# Interface mutations in a minibinder against a HicB family antitoxin

The target was a type II toxin-antitoxin system HicB family antitoxin from Rhodobacterales, or possibly one domain of it.

Target sequence: MLHYPAIVFPADANGLIGVAVPDLLINASGETEYAALADAASIVEELLATLARDGEAFPEPSPSDEVELGNGVLAILSVCHGQAGAHDNETGPMEA

Starting minibinder: QSYSPMEQMNILRDLAGRTESREEYRRIAEGFARENGLSEKMARRAVRNYKRVKKSYEILKRR

Structure prediction before any mutation:
């Protein structure tokens, strides 16, 4: 499980809450902070799965105190990647 | 013109999608950041992670 610092922004003029993950240059949004963070986690998990398939290293999470927050607040985005349990098609426990 | 952190990330990611090499991206991204008040630290990190940023672009483009 990896932990990336994320920035949660105040709701915009339309009431949408934004989340940025600077180490991966992704952004997400939602009608609530929880929904925005879930959207961010989904995007990050897809990215990390793609990197794993391609044999690419994952970007190292930045220290939280080095993240420029602007008008946002810090959150920690915890995501799973490439774990055996993360891919149902592996149902591979049957190899034994 | 001032860009929010989220706008800066979108710009840097889109620029990566439009380039074919890290060297091309470095010139464009760092130059753009310097001239437009984006975080140069963010731009340098994006260049270092060019292949990964391009993958982020492809994933977000589909959404």
């Amino acid at each position: 499980m990896l932990h990336y610092p994320a920035i949660v922004f105040p709701a915009d003029a339309n009431g949408l809450i934004g989340v940025a993950v600077p180490d991966l240059l992704i952004n997400a949004s939602g009608e609530t902070e929880y929904a925005a963070l879930a959207d961010a986690a989904s995007i990050v998990e897809e990215l990390l799965a793609t990197l794993a398939r391609d044999g690419e290293a994952f970007p190292e999470p930045s220290p939280s105190d080095e993240v420029e927050l602007g008008n946002g607040v810090l959150a920690i985005l915890s995501v799973c990647h490439g774990q055996a349990g993360a891919h149902d098609n592996e149902t591979g426990p049957m190899e034994a | 013109q001032s860009y929010s952190p989220m706008e800066q990330m979108n710009i840097l990611r889109d620029l990566a999608g439009r380039t074919e090499s890290r060297e091309e991206y470095r010139r464009i991204a760092e130059g753009f950041a310097r001239e437009n008040g984006l975080s140069e630290k963010m731009a340098r990190r994006a260049v270092r992670n060019y292949k990964r940023v391009k993958k982020s672009y492809e994933i977000l483009k589909r959404r």

All structures and outcomes described here were predicted by computation, and none was measured in an experiment.

## Binder helices and the loop before helix 3

In round 1, R13H+Y25T lowered predicted affinity and was not kept. Binder R13, on helix 1, had hydrogen-bonded to target N27 and the backbone of target L25, while binder Y25, on helix 2, had only grazed that leucine. The variant could not be placed reliably on the target. The shorter histidine may have failed to reach the arginine's partners, but the two mutations were not separated.

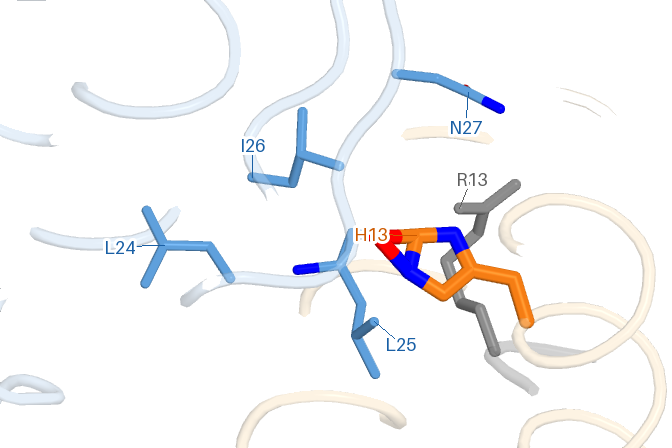
R13H beside target L24, L25, I26 and N27, with the old side chain in gray, the new one in orange and target residues in blue. Only one of the repeated predictions is pictured each time, with dashes for its possible hydrogen bonds; some don't hold up in repeat predictions, and the text doesn't count them.

Round 2 introduced A46P+I59E into helix 3 and was predicted to be damaging, so the starting sequence remained the working design. Binder A46 had lightly touched target L25, and I59 had rested against target E46 and L47. No dependable binding arrangement emerged for the variant. Proline could have distorted the helix, and glutamate could have been repelled by target E46, so either mutation may have been responsible.

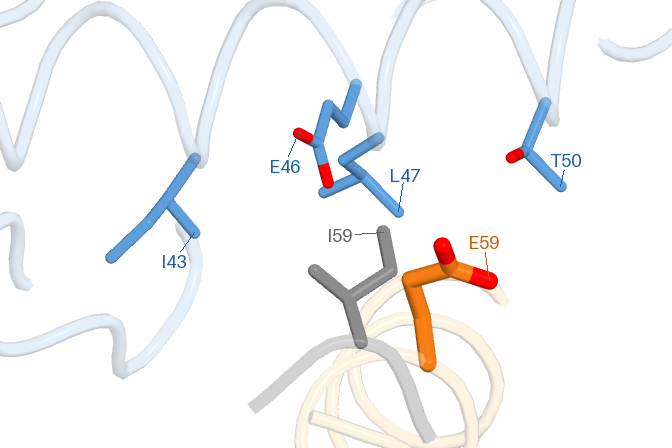
I59E with target I43, E46, L47 and T50.

With S39A in round 3, predicted affinity rose, and the variant became the working design. Binder S39, in the loop before helix 3, had brushed target E68, whereas alanine made no consistent contact. Elsewhere, binder N49 came to lie against target P59. A small adjustment of helix 3 was possible, but the contacts at position 39 did not explain the gain.

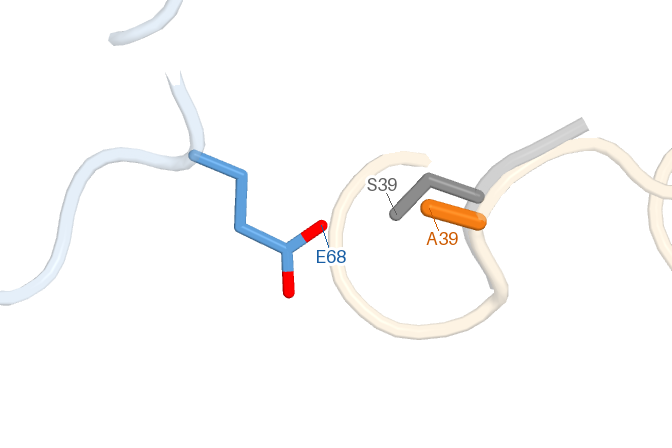
S39A near target E68.

## Contacts around target L25, I26 and N27

The M9A variant of round 4 was expected to be a weaker binder and was set aside. Binder M9 had extended from helix 1 onto a nonpolar patch formed by target A20, V21, P22, L25 and I26. With alanine, the binder's placement became uncertain. A lone methyl group was probably too small to cover this surface.

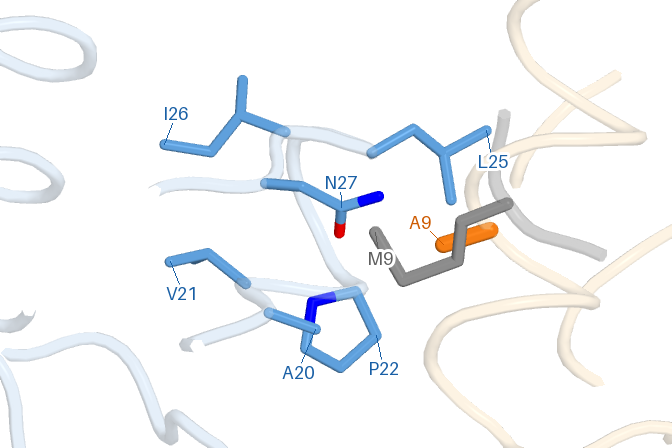
M9A against target A20, V21, P22, L25, I26 and N27.

In round 5, R13K was predicted to bind more weakly and was not retained. Binder R13 had lain against target L25 and hydrogen-bonded to its backbone and to target N27; lysine only skimmed both residues. Binder R52 also lost its salt bridge to target E56, although binder N10 gained a hydrogen bond to target N27 and binder S56 met target L47. Positive charge alone therefore seemed insufficient at position 13, where arginine's long reach and flat, hydrogen-bonding tip may have mattered.

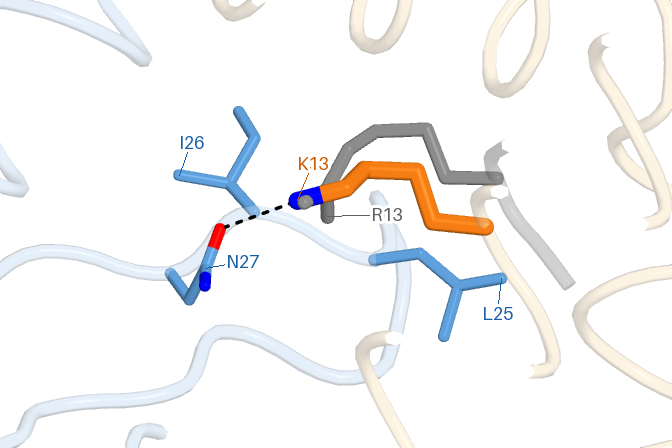
R13K next to target L25, I26 and N27.

Round 6 tested L60R, for which predicted affinity fell, and leucine stayed. Near the end of helix 3, binder L60 had nestled against target I26 and I43. Arginine gave up both for a marginal contact with target N27, suggesting that a charged group suited this hydrophobic site poorly. The binder also lost its R13 hydrogen bond to target N27 and its R52 salt bridge to target E56. New links from binder N10 to target N27 and from binder R63 to target E46 did not compensate.

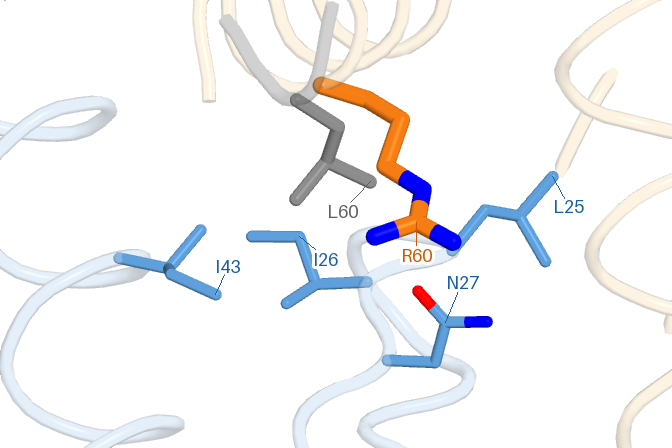
L60R with target L25, I26, N27 and I43.

M9F+R63Q, in round 7, was predicted to be damaging and was dropped. Phenylalanine at binder position 9 kept target A20, P22 and L25 and reached I7, but left V21 and I26. At the binder's C terminus, R63 had formed a salt bridge with target D39 and leaned on I43, whereas glutamine made only faint contact with target I43 and E46. Binder N49 also parted from target P59. Either the rigid ring or the lost charge could have accounted for the decline.

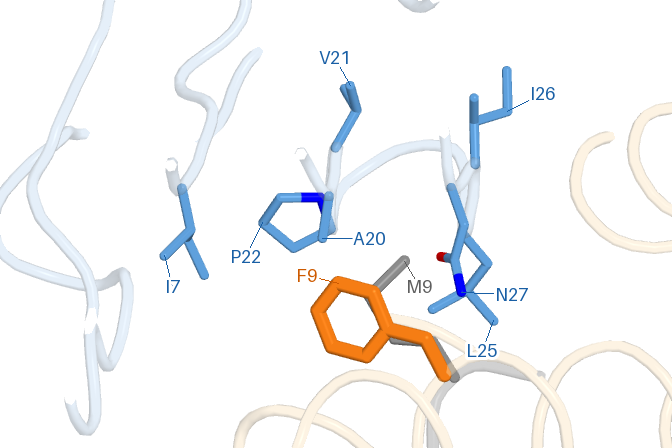
M9F among target I7, A20, V21, P22, L25, I26 and N27.

## The surfaces around target F58 and target F9

In round 8, R52Y raised predicted affinity sharply and entered the working design. Binder R52, on helix 3, had contacted target L51 and P59 and formed a salt bridge with E56. Tyrosine kept the nonpolar contacts, added target A57 and F58, and hydrogen-bonded to the A57 backbone. Its ring probably filled this largely hydrophobic site better than a flexible, charged chain.

The change also reached other parts of the interface. Binder N10 gained a hydrogen bond to target N27, binder R45 gained one to the target E66 backbone, and binder L12 settled against target L25. Contacts from binder M9, R13 and N49 to target P22, N27 and P59, respectively, were lost.

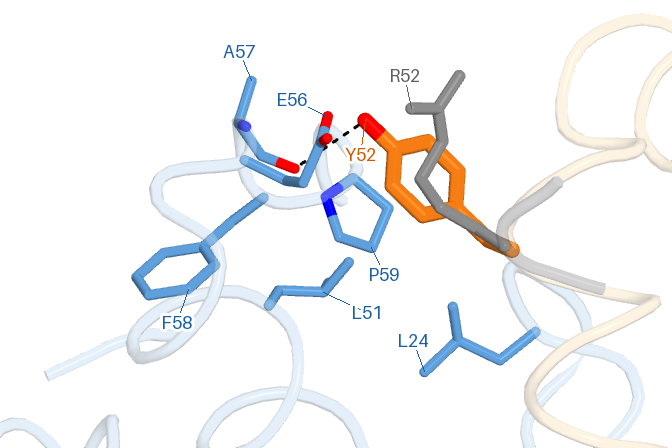
R52Y with target L24, L51, E56, A57, F58 and P59.

Round 9 combined P5Y+M9Q on helix 1, a pair that was predicted to be advantageous and was carried forward. Binder P5 had contacted only target F9. Tyrosine spread across target I7, F9, A20, E68 and L69 and hydrogen-bonded to the E68 backbone. Binder M9 had by then rested on target A20 and L25; glutamine kept L25 and formed hydrogen bonds to target N27 and the I26 backbone. Binder R45 gained packing with target P22 and a salt bridge to E68, while binder L12 drew back from target L25. Broader coverage and better polar pairing were both plausible contributors, but neither mutation was made alone.

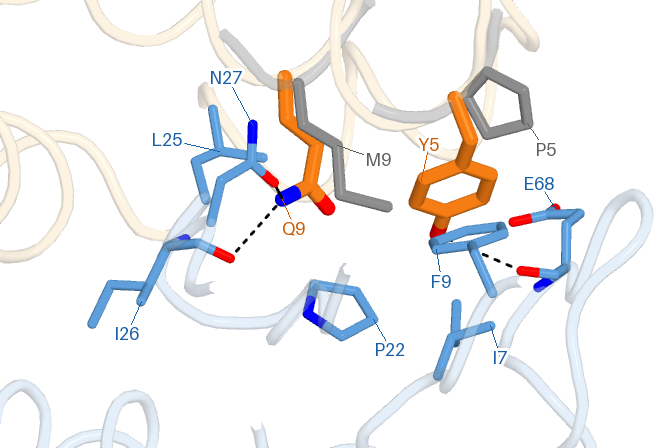
P5Y+M9Q with target I7, F9, P22, L25, I26, N27 and E68.

## The middle of helix 3

K51R+Y52F was predicted to be tolerated in round 10, with about the same affinity, and the working design stayed as it was. Binder K51 had formed a salt bridge with target E56; arginine found no lasting partner, and binder K55 took over the bridge. Phenylalanine preserved the packing against target L51, F58 and P59 but lacked the hydroxyl that had bonded to the A57 backbone. Binder R45 lost its bridge to target E68. Unless the mutations offset each other, the ring at position 52 appeared to matter more than its hydrogen bond.

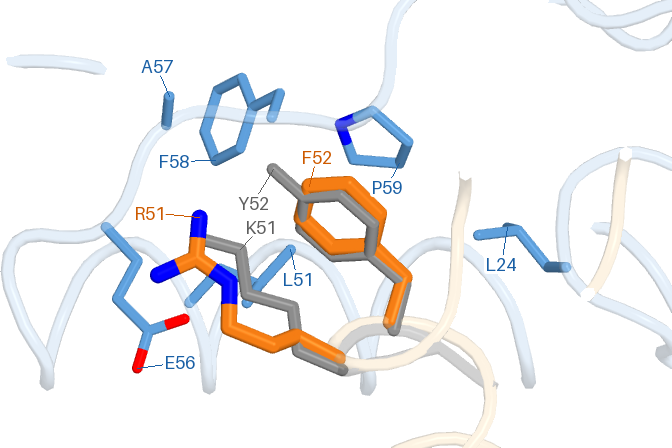
K51R+Y52F beside target L24, L51, E56, A57, F58 and P59.

The round 11 variant, K55N+S56L, was predicted to bind far more weakly and was discarded. Binder K55 had lain along target L47 and L51, while the shorter asparagine scarcely reached L51 and E56. Binder S56 had touched target I26 and hydrogen-bonded to the L24 backbone; leucine contacted target L25, I26 and L47 but could not make that bond. Binder Y52 and I59 picked up contacts nearby, yet on helix 1, Y5 lost its hold on target E68 and R13 its packing on target L25. A bulkier residue at position 56 may have shifted the binder, although the loss of K55 could also have contributed.

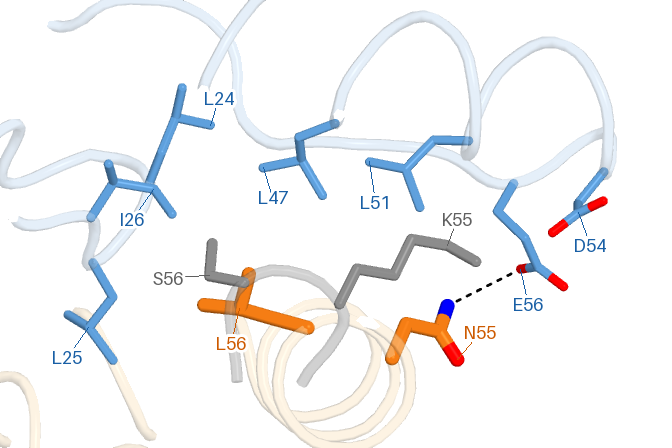
K55N+S56L with target L24, L25, I26, L47, L51, D54 and E56.

With Y52N in round 12, predicted affinity fell steeply, and tyrosine was retained. Asparagine held on to target P59 but lost L51, F58 and the hydrogen bond to the A57 backbone. The bridge from binder R45 to target E68 also disappeared. Taken with the arginine and phenylalanine variants, this suggested that the site favored a broad aromatic surface, which a small amide could not supply.

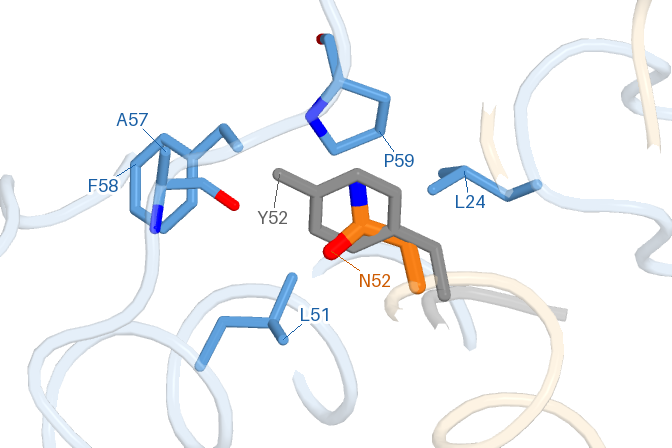
Y52N near target L24, L51, A57, F58 and P59.

## Helix 1 and the edges of the interface

Round 13 made Q9F, which was expected to be a much weaker binder and was not adopted. Phenylalanine covered target A20, V21, P22, L25 and I26 but forfeited the glutamine's hydrogen bonds to target N27 and the I26 backbone. Binder R13 regained its bond to N27, but the binder M6 backbone lost its own, and binder Y5 and L60 separated from target A20 and I26, respectively. The ring probably crowded its neighbors while leaving polar target groups unpaired, a reading consistent with round 7.

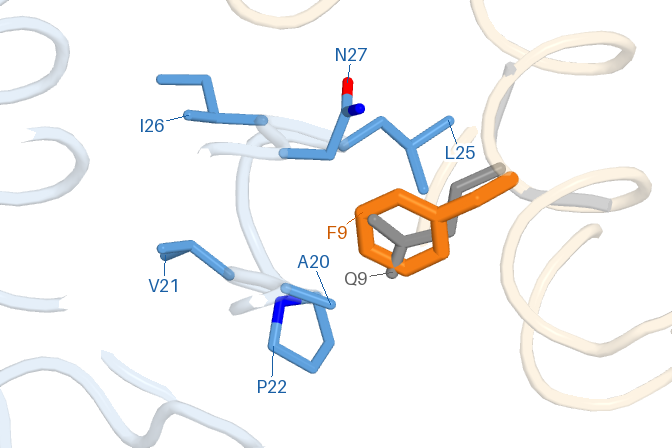
Q9F against target A20, V21, P22, L25, I26 and N27.

In round 14, R63F reduced predicted affinity, so arginine remained at the binder's C terminus. Its salt bridge to target D39 and its packing on I43 both vanished, and phenylalanine formed no persistent contact. As the earlier glutamine variant had hinted, attraction to D39 may have been what held this end of the binder against the target.

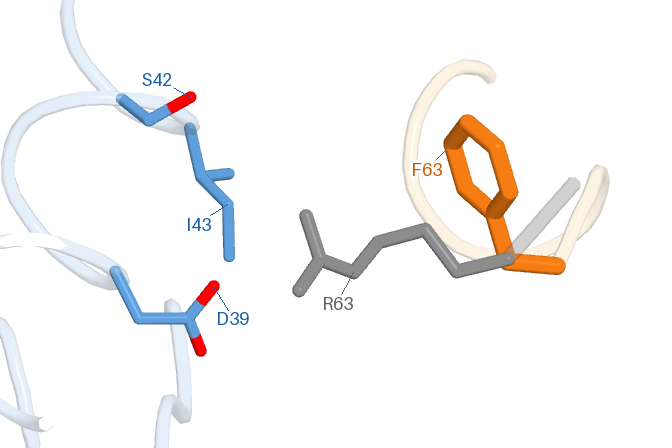
R63F with target D39, S42 and I43.

R48H left predicted affinity essentially unchanged in round 15 and was not carried forward. Binder R48, on helix 3, had made only glancing contact with target S62, and histidine had no regular partner. This arginine seemed to contribute little to the interface.

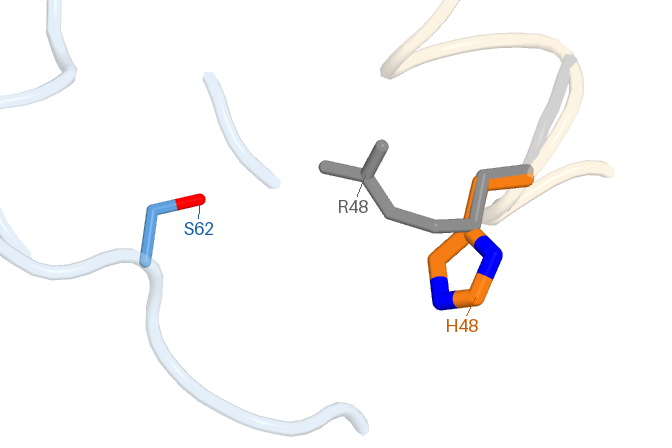
R48H near target S62.

Round 16 paired L12P+Y25M, which was predicted to be severely damaging and was rejected. Binder L12 and Y25 had each been at the fringe of target L25, and the variant yielded no reliable model of the complex. Such light contacts hardly explained so large a drop. Proline, which lacks the backbone amide hydrogen used in helical bonding, may have disrupted helix 1. A structural role for binder Y25 also remained possible, since it had been replaced in round 1 as well.

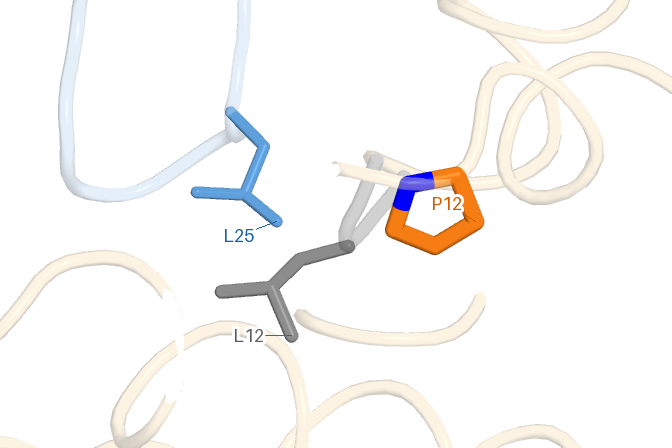
L12P near target L25, with the variant superimposed on the earlier design's pose.

In round 17, K41M was predicted to be tolerated but brought no clear gain, and lysine was kept. Binder K41, early in helix 3, had rested against target E68; methionine only brushed target E66 and E68, and binder R45 lost its salt bridge to E68. These peripheral contacts appeared dispensable, in line with the loss of the same bridge in round 10.

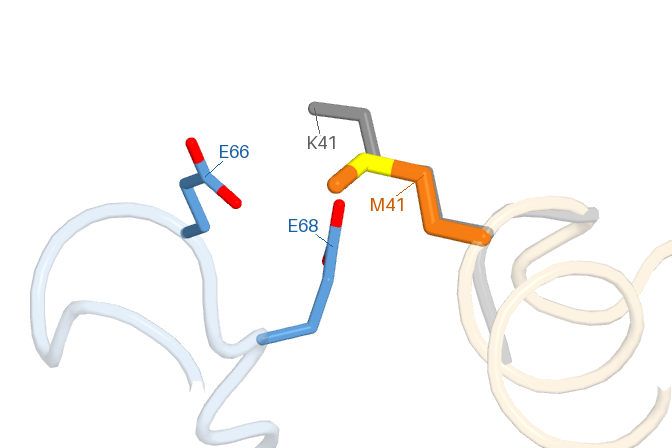
K41M beside target E66 and E68.

## The complete interface

The best design was the one reached in round 9, carrying P5Y+M9Q+S39A+R52Y. It was predicted to bind far more tightly than the starting minibinder, and its interface was modelled with confidence.

Final minibinder: QSYSYMEQQNILRDLAGRTESREEYRRIAEGFARENGLAEKMARRAVRNYKYVKKSYEILKRR

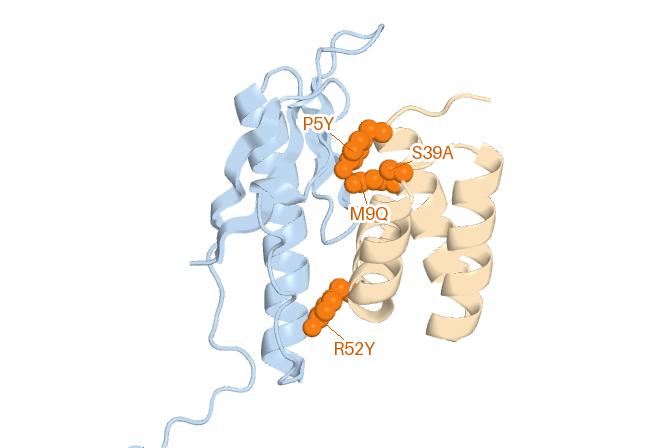
The whole final complex, with the target in pale blue, the binder in pale orange and side chains that differ from the start as orange spheres.

Overall, the predictions favored a binder whose helices 1 and 3 engaged target L24 to N27 through both hydrophobic packing and hydrogen bonds, including bonds to the target backbone. The clearest preference was for an aromatic ring at binder position 52, against target L51, F58 and P59. On helix 1, tyrosine at position 5 and glutamine at position 9 were favored as a pair, along with arginine at position 13. Toward the C terminus, the preferred residues were a hydrophobic leucine at position 60, facing target I26 and I43, and arginine at position 63, facing target D39. Alanine was favored over serine at position 39 for unclear reasons, while positions 41 and 48 accepted the substitutions tried.

The predictions disfavored alanine or phenylalanine at binder position 9, lysine at 13, a small polar residue at 52, arginine at 60 and loss of the positive charge at 63. Less certainly, because the evidence came from paired mutations, they favored keeping binder Y25, the long K55, the small, hydrogen-bonding S56 and the nonpolar I59, and avoiding proline in the interior of either contacting helix.